# Editing a nanobody against a DUF5666 protein

The target is a DUF5666 domain-containing protein from Planctomycetota.

Target sequence: MPLPIAGEVEVTVTGSAPVSIHGDLYADLSVMVPGDEASTRTRVPVHVLPVGADGKHHLPGPGDRLVLRVLLGQVDGVRTPD

Starting nanobody, numbered sequentially along its chain: QVQLQESGGGLVQPGGSLRLSCAASGRTISNFLVSWFRQAPGKEREFVAVATPDGSSDFYADSVQGRFTVSRDDAKNTVYLQMNSLKPEDTAVYYCAIVYGDKKLEDADYWGQGTQVTVSA

Computed backbone of the complex, before any changes:
């Protein structure tokens, strides 16, 4: 199932890779949405990724749980679930 | 054409520190993303960190959180990886790389030859 057009969705990361687009950094994420049997791919800007204890954004790894905020079919926010 | 050479690797005890250098020749690298990757024996190469030209969007793998820091010295055409609190699982060959255009950092256009880091008691 693709990500929603709008709203929040909890996912589990199954893969990730950093990407450069016009000199800006993104993370390509493969994520598993609850109820799906296959990963869905999405691209998020690095600056929306959660900040670690060191004050820096970090690339999520396999098994990490995230809540994605989607607006107009694009991820514009990411947080860790409660 | 650019040539990249990593240096600063070696044998270090757990908890120790190393500073890796990525020196470039043939082209000024101050306006490029310079990334660090590592590859342990029998494993796929993995992203470690990337230094942005202005330092504003430096970005790290989760596995090195709080321990590694990238920096640049544009006067020396060099990028650094400061590695603190080293663990045995950091043992790998470390590579720096430059990507041009719109692509995954792992598909970088230029790679160094690598420098060995070994963390062992």
């Amino acid at each position: 199932m693709p990500l929603p057009i709008a709203g929040e969705v909890e996912v589990t990361v199954t893969g990730s890779a950093p990407v450069s687009i016009h000199g800006d950094l993104y993370a390509d994420l493969s994520v598993m949405v609850p109820g799906d049997e296959a990963s869905t791919r999405t691209r998020v800007p690095v600056h929306v990724l959660p900040v670690g204890a060191d004050g820096k954004h970090h690339l999520p790894g396999p098994g990490d749980r995230l809540v994605l905020r989607v607006l107009l079919g694009q991820v514009d926010g990411v947080r860790t679930p409660d | 054409q650019v040539q990249l050479q990593e240096s600063g690797g070696g044998l270090v005890q757990p908890g120790g520190s190393l500073r890796l250098s990525c020196a470039a020749s043939g082209r000024t690298i101050s306006n490029f993303l310079v990334s660090w990757f590592r590859q342990a024996p029998g494993k796929e190469r993995e992203f470690v960190a990337v230094a942005t030209p202005d330092g504003s969007s430096d970005f790290y793998a989760d596995s090195v959180q709080g321990r590694f820091t990238v920096s640049r010295d544009d006067a020396k055409n060099t990028v650094y990886l400061q590695m603190n609190s080293l663990k045995p699982e950091d043992t790998a060959v470390y590579y720096c790389a430059i990507v041009y255009g719109d692509k995954k950092l792992e598909d970088a256009d230029y790679w160094g030859q690598g420098t060995q880091v070994t963390v062992s008691a």

Every structure and outcome here is a computed prediction, not a laboratory measurement.

## V50->R and V99->I

In the starting binder, the initial reference, V50 in CDR2 rests against target L25, and V99 in CDR3 grazes target S20. With V50->R and V99->I, is the variant predicted to bind more tightly or more loosely?

Far more loosely, and no reliable pose emerges. A long, charged arginine probably suits the nonpolar L25 poorly, though either edit could be responsible.

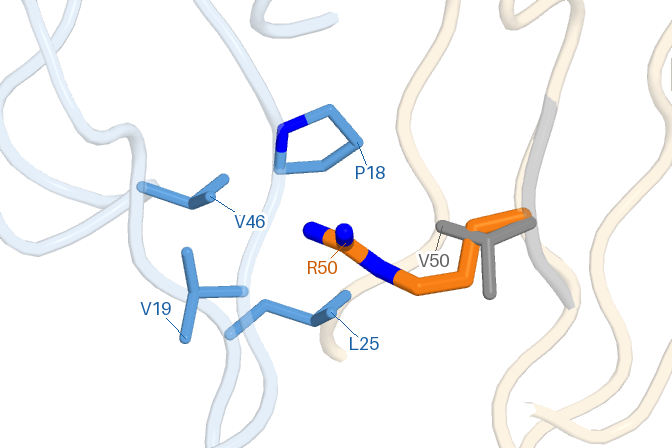
V50->R laid onto the reference pose, with the old side chain gray, the new one orange and target P18, V19, L25 and V46 blue. The close-ups each come from a single predicted structure, whose polar contacts are dashed; the discussion ignores those that don't recur across predictions.

## L33->Y and L105->Y

Binder L33 in CDR1 touches target L25. Binder L105 in CDR3 lies against target P18, V19, S20 and L25, sharing a backbone hydrogen bond with P18. Is predicted binding worse after L33->Y and L105->Y?

Yes, far worse, and the binder cannot be placed with confidence. Both leucines meet the same target side chain, where there may be too little room for bulkier rings.

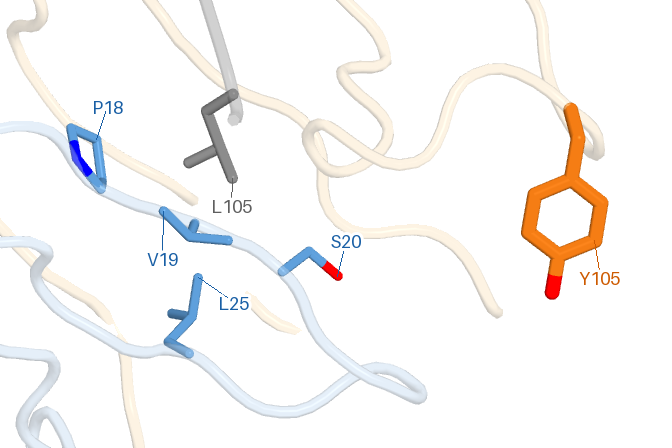
L105->Y laid onto the reference pose, beside target P18, V19, S20 and L25.

## L33->G and L105->Y

These same binder leucines converge on target L25. Would L33->G with L105->Y tighten or loosen the modelled grip?

Loosen it, again leaving the pose uncertain. Removing the side chain at 33 does not rescue a binder carrying Y105. The tyrosine may fit poorly, or glycine may bring its own cost in lost packing and added flexibility.

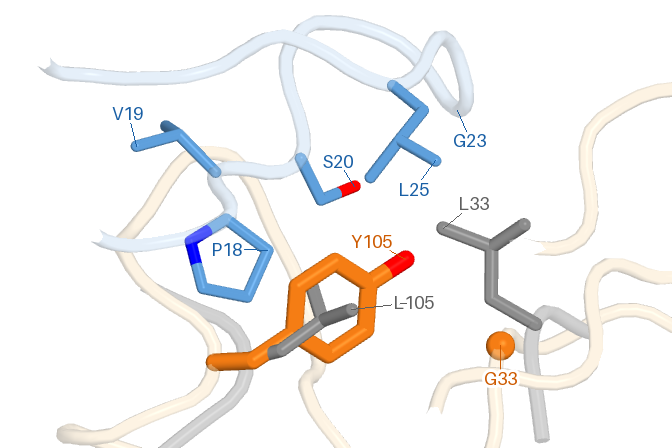
L105->Y and L33->G with target P18, V19, S20, G23 and L25.

## F59->R and D102->E

Binder F59 in CDR2 nestles among target V46, L49, H57, H58 and L59. Binder D102 in CDR3 touches target I21 and hydrogen-bonds to H22, including its backbone. Following F59->R and D102->E, how does predicted binding compare with the reference?

It is far worse, with no dependable pose. Arginine brings charge into a largely nonpolar patch, while the longer glutamate could misalign the hydrogen bonds. Either might explain the loss.

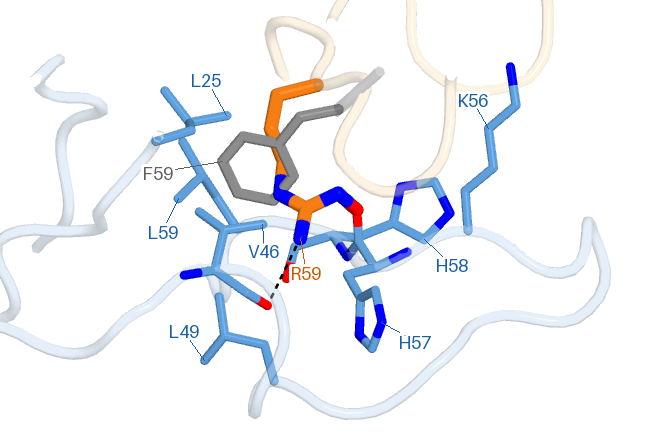
F59->R among target L25, V46, L49, H57, H58 and L59.

## K103->I

Binder K103 in CDR3 forms a backbone-to-backbone hydrogen bond with target S20. Is the K103->I variant expected to bind worse than the reference?

Yes, it is worse. That bond survives, but the pose shifts. Binder Y60 loses its backbone bond to target L59 and its contact with K56, and binder F59 leaves target H57. Binder T52 now meets target L25, binder S56 makes a backbone bond with target H57, and binder D58 approaches the like-charged target D54. The cost plausibly lies in this rearrangement, though the contacts do not reveal why isoleucine triggers it.

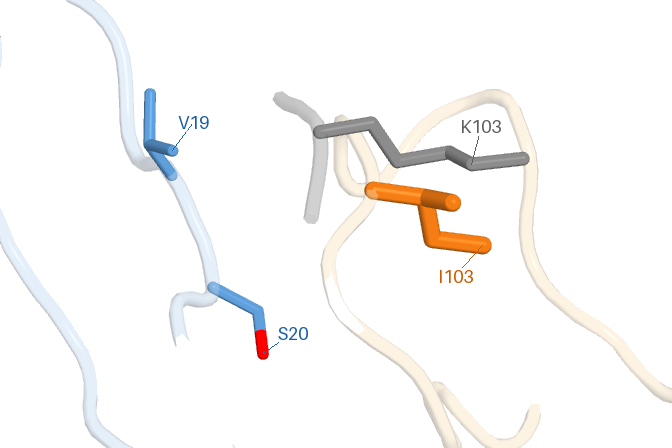
K103->I beside target V19 and S20.

## L33->Y and L105->D

Binder L33 and L105 both contact target L25, and L105 also covers target P18 through S20. True or false: L33->Y with L105->D weakens predicted binding?

True, and greatly, with no credible pose remaining. Burying aspartate against a mostly hydrophobic surface is likely costly, although Y33 could also contribute.

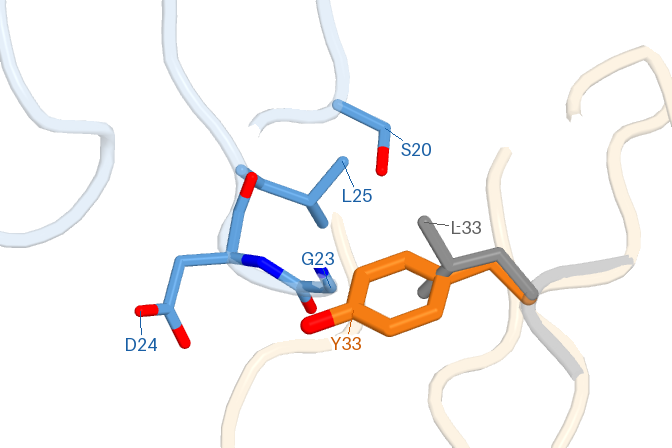
L33->Y laid onto the reference pose, near target S20, G23, D24 and L25.

## T52->W

Binder T52 in CDR2 only brushes target L25. Is the T52->W variant predicted to be a tighter or a looser binder?

Neither; it roughly matches the reference and is not kept. Tryptophan settles against target L25, as does binder F59, and binder D58 gains a salt bridge with target K56. These added contacts bring no clear benefit, so contacts alone do not explain the outcome.

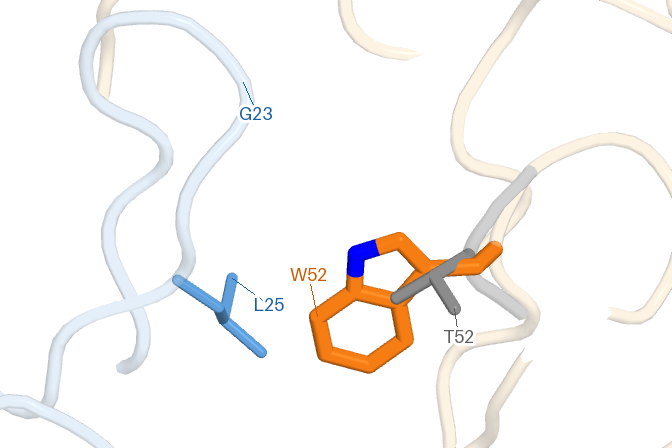
T52->W beside target G23 and L25.

## S57->P

Binder S57 in CDR2 makes glancing contact with target L25. Is modelled binding worse after S57->P?

No, it is better, and this variant becomes the reference. Proline has no consistent target contact to account for the gain. Its ring restricts the backbone and may hold CDR2 in a shape suited to binding.

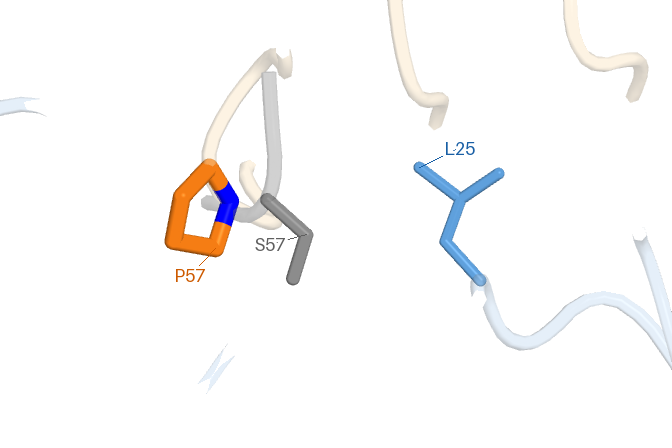
S57->P near target L25.

## L33->I and D102->L

Binder L33 leans on target L25, while binder D102 touches target I21 and hydrogen-bonds to the H22 backbone. Would L33->I with D102->L tighten or loosen the predicted hold?

Loosen it sharply, leaving no trustworthy pose. A leucine side chain cannot form hydrogen bonds, making position 102 the likelier cause, but the edits are not separated here.

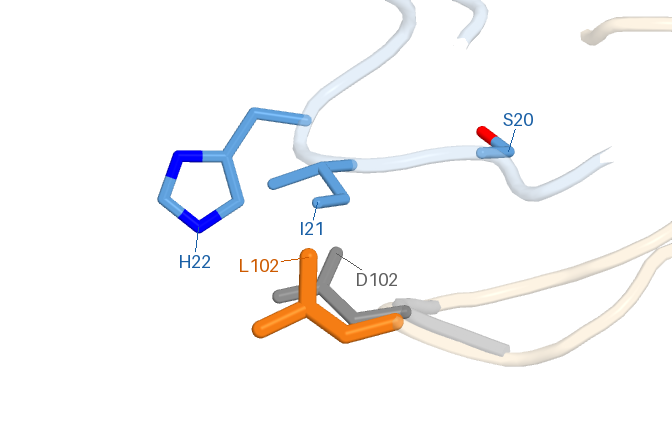
D102->L beside target S20, I21 and H22.

## G101->F and D102->E

In the binder's CDR3, G101 skims target S20, and D102 engages target I21 and H22. Following G101->F and D102->E, how does computed binding compare with the reference?

It is much worse, and the binder's placement is unresolved. The loop may need glycine's small size and flexibility, aspartate's short reach, or both.

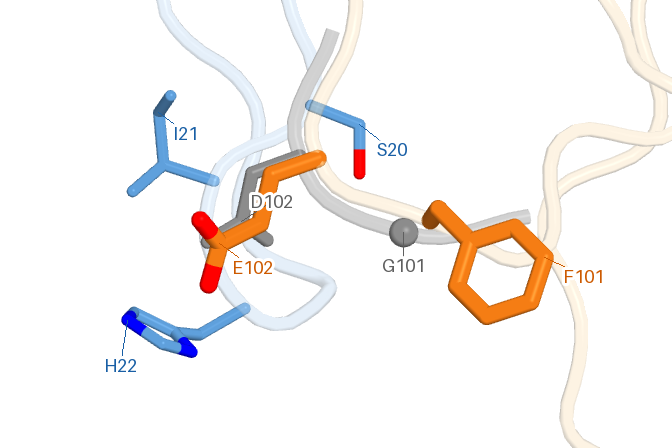
D102->E and G101->F with target S20, I21 and H22.

## L33->I and T52->S

Binder L33 sits against target L25, which binder T52 scarcely reaches. Is the variant with L33->I and T52->S predicted to bind worse?

Yes, it is worse. I33 touches target G23 and L25, while S52 stays marginal. Binder P57 and Y60 pick up contacts with target H57, and binder F59 with target P18, but binder D62 loses a backbone bond to target L59. These mixed changes offer no clear explanation.

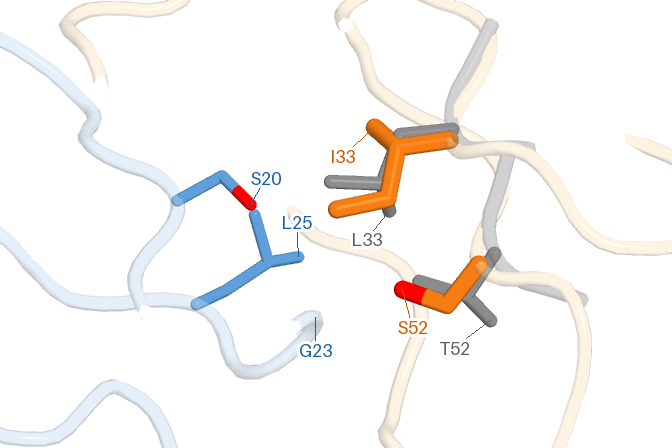
L33->I and T52->S near target S20, G23 and L25.

## L33->I and F59->L

Binder L33 meets target L25, and binder F59 lies among target V46, L49, H57, H58 and L59. True or false: L33->I with F59->L makes a weaker predicted binder?

False, it makes a stronger one, which becomes the reference. I33 only grazes target S20 and G23 through L25. At binder position 59, leucine trades target L49 for L25 and keeps the other contacts. Binder T52 gains packing with target L25, and binder P57 with target V46 and H57, although binder D62 again loses its backbone bond.

The smaller leucine may let CDR2 settle closer. Since L33->I also appears in losing variants, F59->L is the likelier contributor, but it is not tested alone.

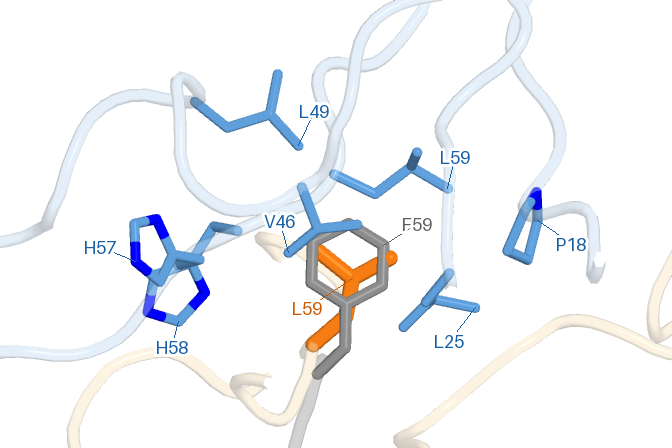
F59->L among target L25, V46, L49, H57, H58 and L59.

## I33->V and D58->Q

Binder I33 lightly touches target S20 and G23 through L25, and binder D58 in CDR2 brushes target V46 and H57. With I33->V and D58->Q, is modelled binding tighter or looser?

Neither, so the reference stays. V33 rests on target G23, and Q58 remains peripheral. Binder P57 loses target H47 and H57, binder L59 loses target L25, and binder K104 nears the like-charged target R41. The interface appears to absorb these changes.

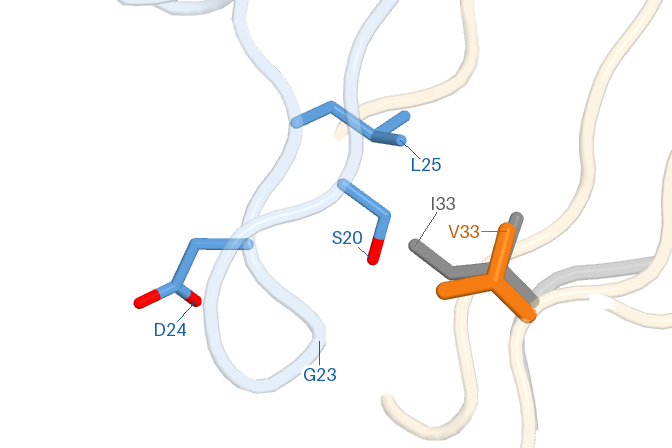
I33->V beside target S20, G23, D24 and L25.

## P57->S and L59->F

Binder P57 contacts target V46, H47 and H57, while binder L59 contacts target L25, V46 and H57 through L59. Is predicted binding worse after P57->S and L59->F restore the starting residues?

Yes, far worse. S57 merely grazes target L25, and F59 reaches target P18 and L49 in place of L25. In the binder's framework, A61 loses its hydrogen bond to target H58, and F68 and T69 lose theirs to target K56. Proline and leucine together may therefore help seat the neighbouring framework.

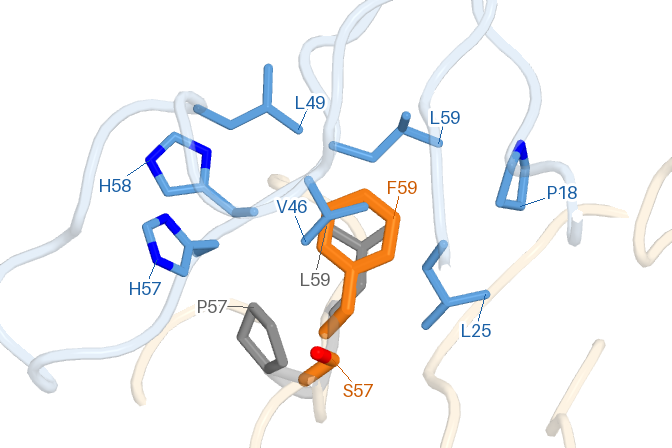
L59->F and P57->S with target P18, L25, V46, L49 and H57 through L59.

## L59->Q and K103->E

Binder L59 occupies the patch around target L25, V46 and L59, and binder K103 pairs its backbone with target S20. Would L59->Q with K103->E tighten or loosen the expected grip?

Loosen it greatly, with no convincing pose. Glutamine may be too polar for that patch, and reversing the charge at 103 could disturb a position already sensitive to isoleucine.

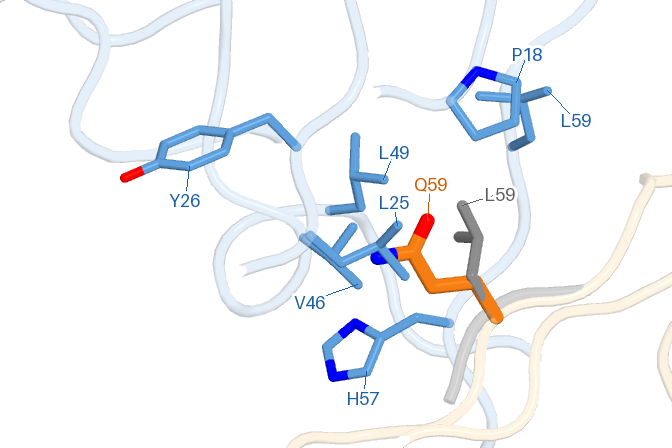
L59->Q laid onto the reference pose, near target P18, L25, V46, L49 and L59.

## I33->A and D102->N

Binder I33 skims the surface around target L25, while binder D102 touches target I21 and bonds to the H22 backbone. Following I33->A and D102->N, how does predicted binding compare?

It is comparable, and the reference stands. N102 preserves both interactions, and A33 has no lasting contact. Binder L59 slips off target L25, and binder L105 off target V19 and S20. Alongside the glutamate and leucine variants, this suggests that length and hydrogen bonding matter more than charge at 102.

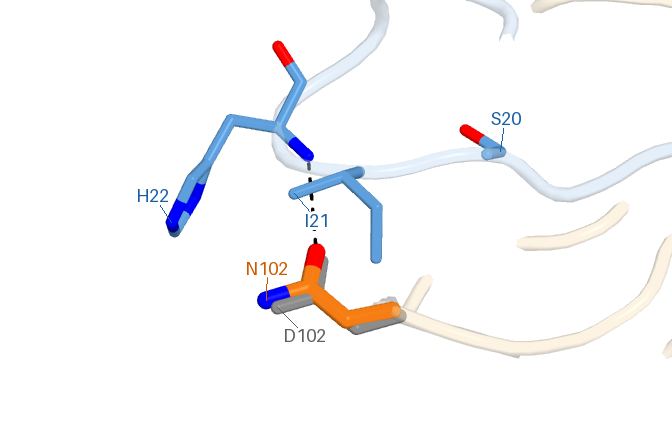
D102->N beside target S20, I21 and H22.

## L105->V

Binder L105 covers target P18, V19, S20 and L25. Is the L105->V variant predicted to bind worse than the reference?

No, it is about equivalent and is not adopted. Valine keeps the backbone bond to target P18 and the packing with P18 and V19. Binder I33 now presses on target S20 and L25, perhaps making up for valine's shorter reach.

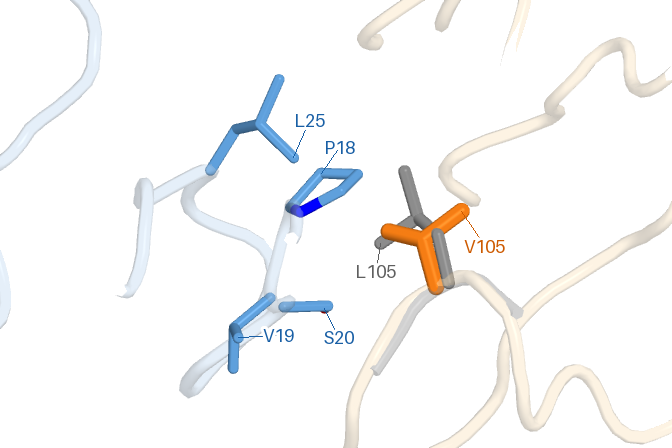
L105->V with target P18, V19, S20 and L25.

## I33->V

Binder I33 has only faint contact with target S20 and G23 through L25. True or false: I33->V alone weakens computed binding?

False; it hardly shifts, and the reference is unchanged. V33 meets target L25, while binder L59 loses that contact and binder L105 loses target V19. Position 33 seems tolerant of smaller aliphatic residues, and by comparison the earlier D58->Q looks roughly neutral too.

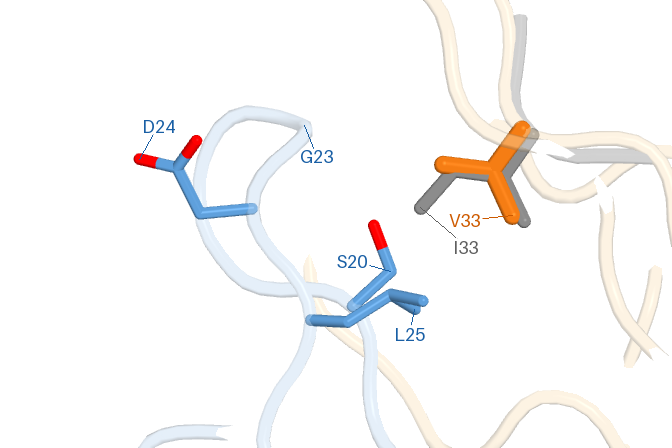
I33->V near target S20, G23, D24 and L25.

## V50->A and T52->S

Binder V50 and T52, both in CDR2, bear on target L25. With V50->A and T52->S, is the variant a tighter or a looser predicted binder?

Tighter, and it becomes the reference. A50 still rests on target L25, while S52 only brushes it. Binder I33 now packs against target S20, D24 and L25, although binder P57 loses target V46 and H57, and binder L59 loses target L25. The smaller side chains may let I33 move in. Neither edit is isolated, and T52->S also occurs in a losing variant, so any benefit from it may depend on its neighbours.

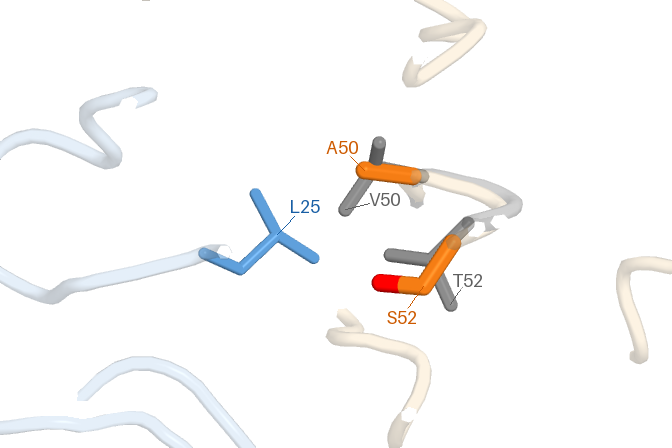
V50->A and T52->S beside target L25.

## The resulting design

The best design overall carries L33->I, V50->A, T52->S, S57->P and F59->L. Its interface is modelled with confidence, and it is predicted to bind far better than the start.

Final sequence: QVQLQESGGGLVQPGGSLRLSCAASGRTISNFIVSWFRQAPGKEREFVAAASPDGSPDLYADSVQGRFTVSRDDAKNTVYLQMNSLKPEDTAVYYCAIVYGDKKLEDADYWGQGTQVTVSA

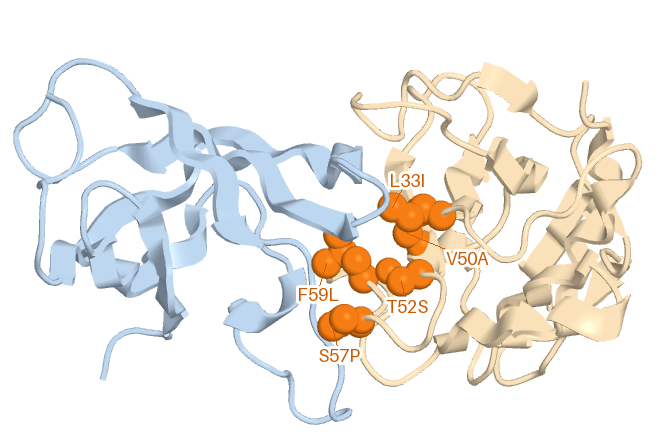
The whole final complex, with the target pale blue, the binder pale orange and side chains that differ from the start as orange spheres.

## What does this target want from a binder?

The predictions favor compact nonpolar side chains around target L25, flanked by backbone hydrogen bonds. On one side, binder K103 and L105 pair with target S20 and P18. On the other, binder Y60 pairs with target H57 and L59, while nearby framework residues bond to target D54, K56 and H58.

In the binder's CDR2, they favor proline at 57, leucine at 59, and alanine at 50 together with serine at 52. Position 33 suits isoleucine in that setting, and earlier tolerates valine or alanine. Position 105 takes leucine or valine, 102 a short hydrogen-bonding aspartate or asparagine, and 103 is best left as lysine.

They disfavor charged or polar residues at 59, arginine at 50, aspartate at 105, aromatic rings at 33, 101 or 105, and glutamate or leucine at 102. These warnings all come from paired edits, so the blame on any single residue remains an inference.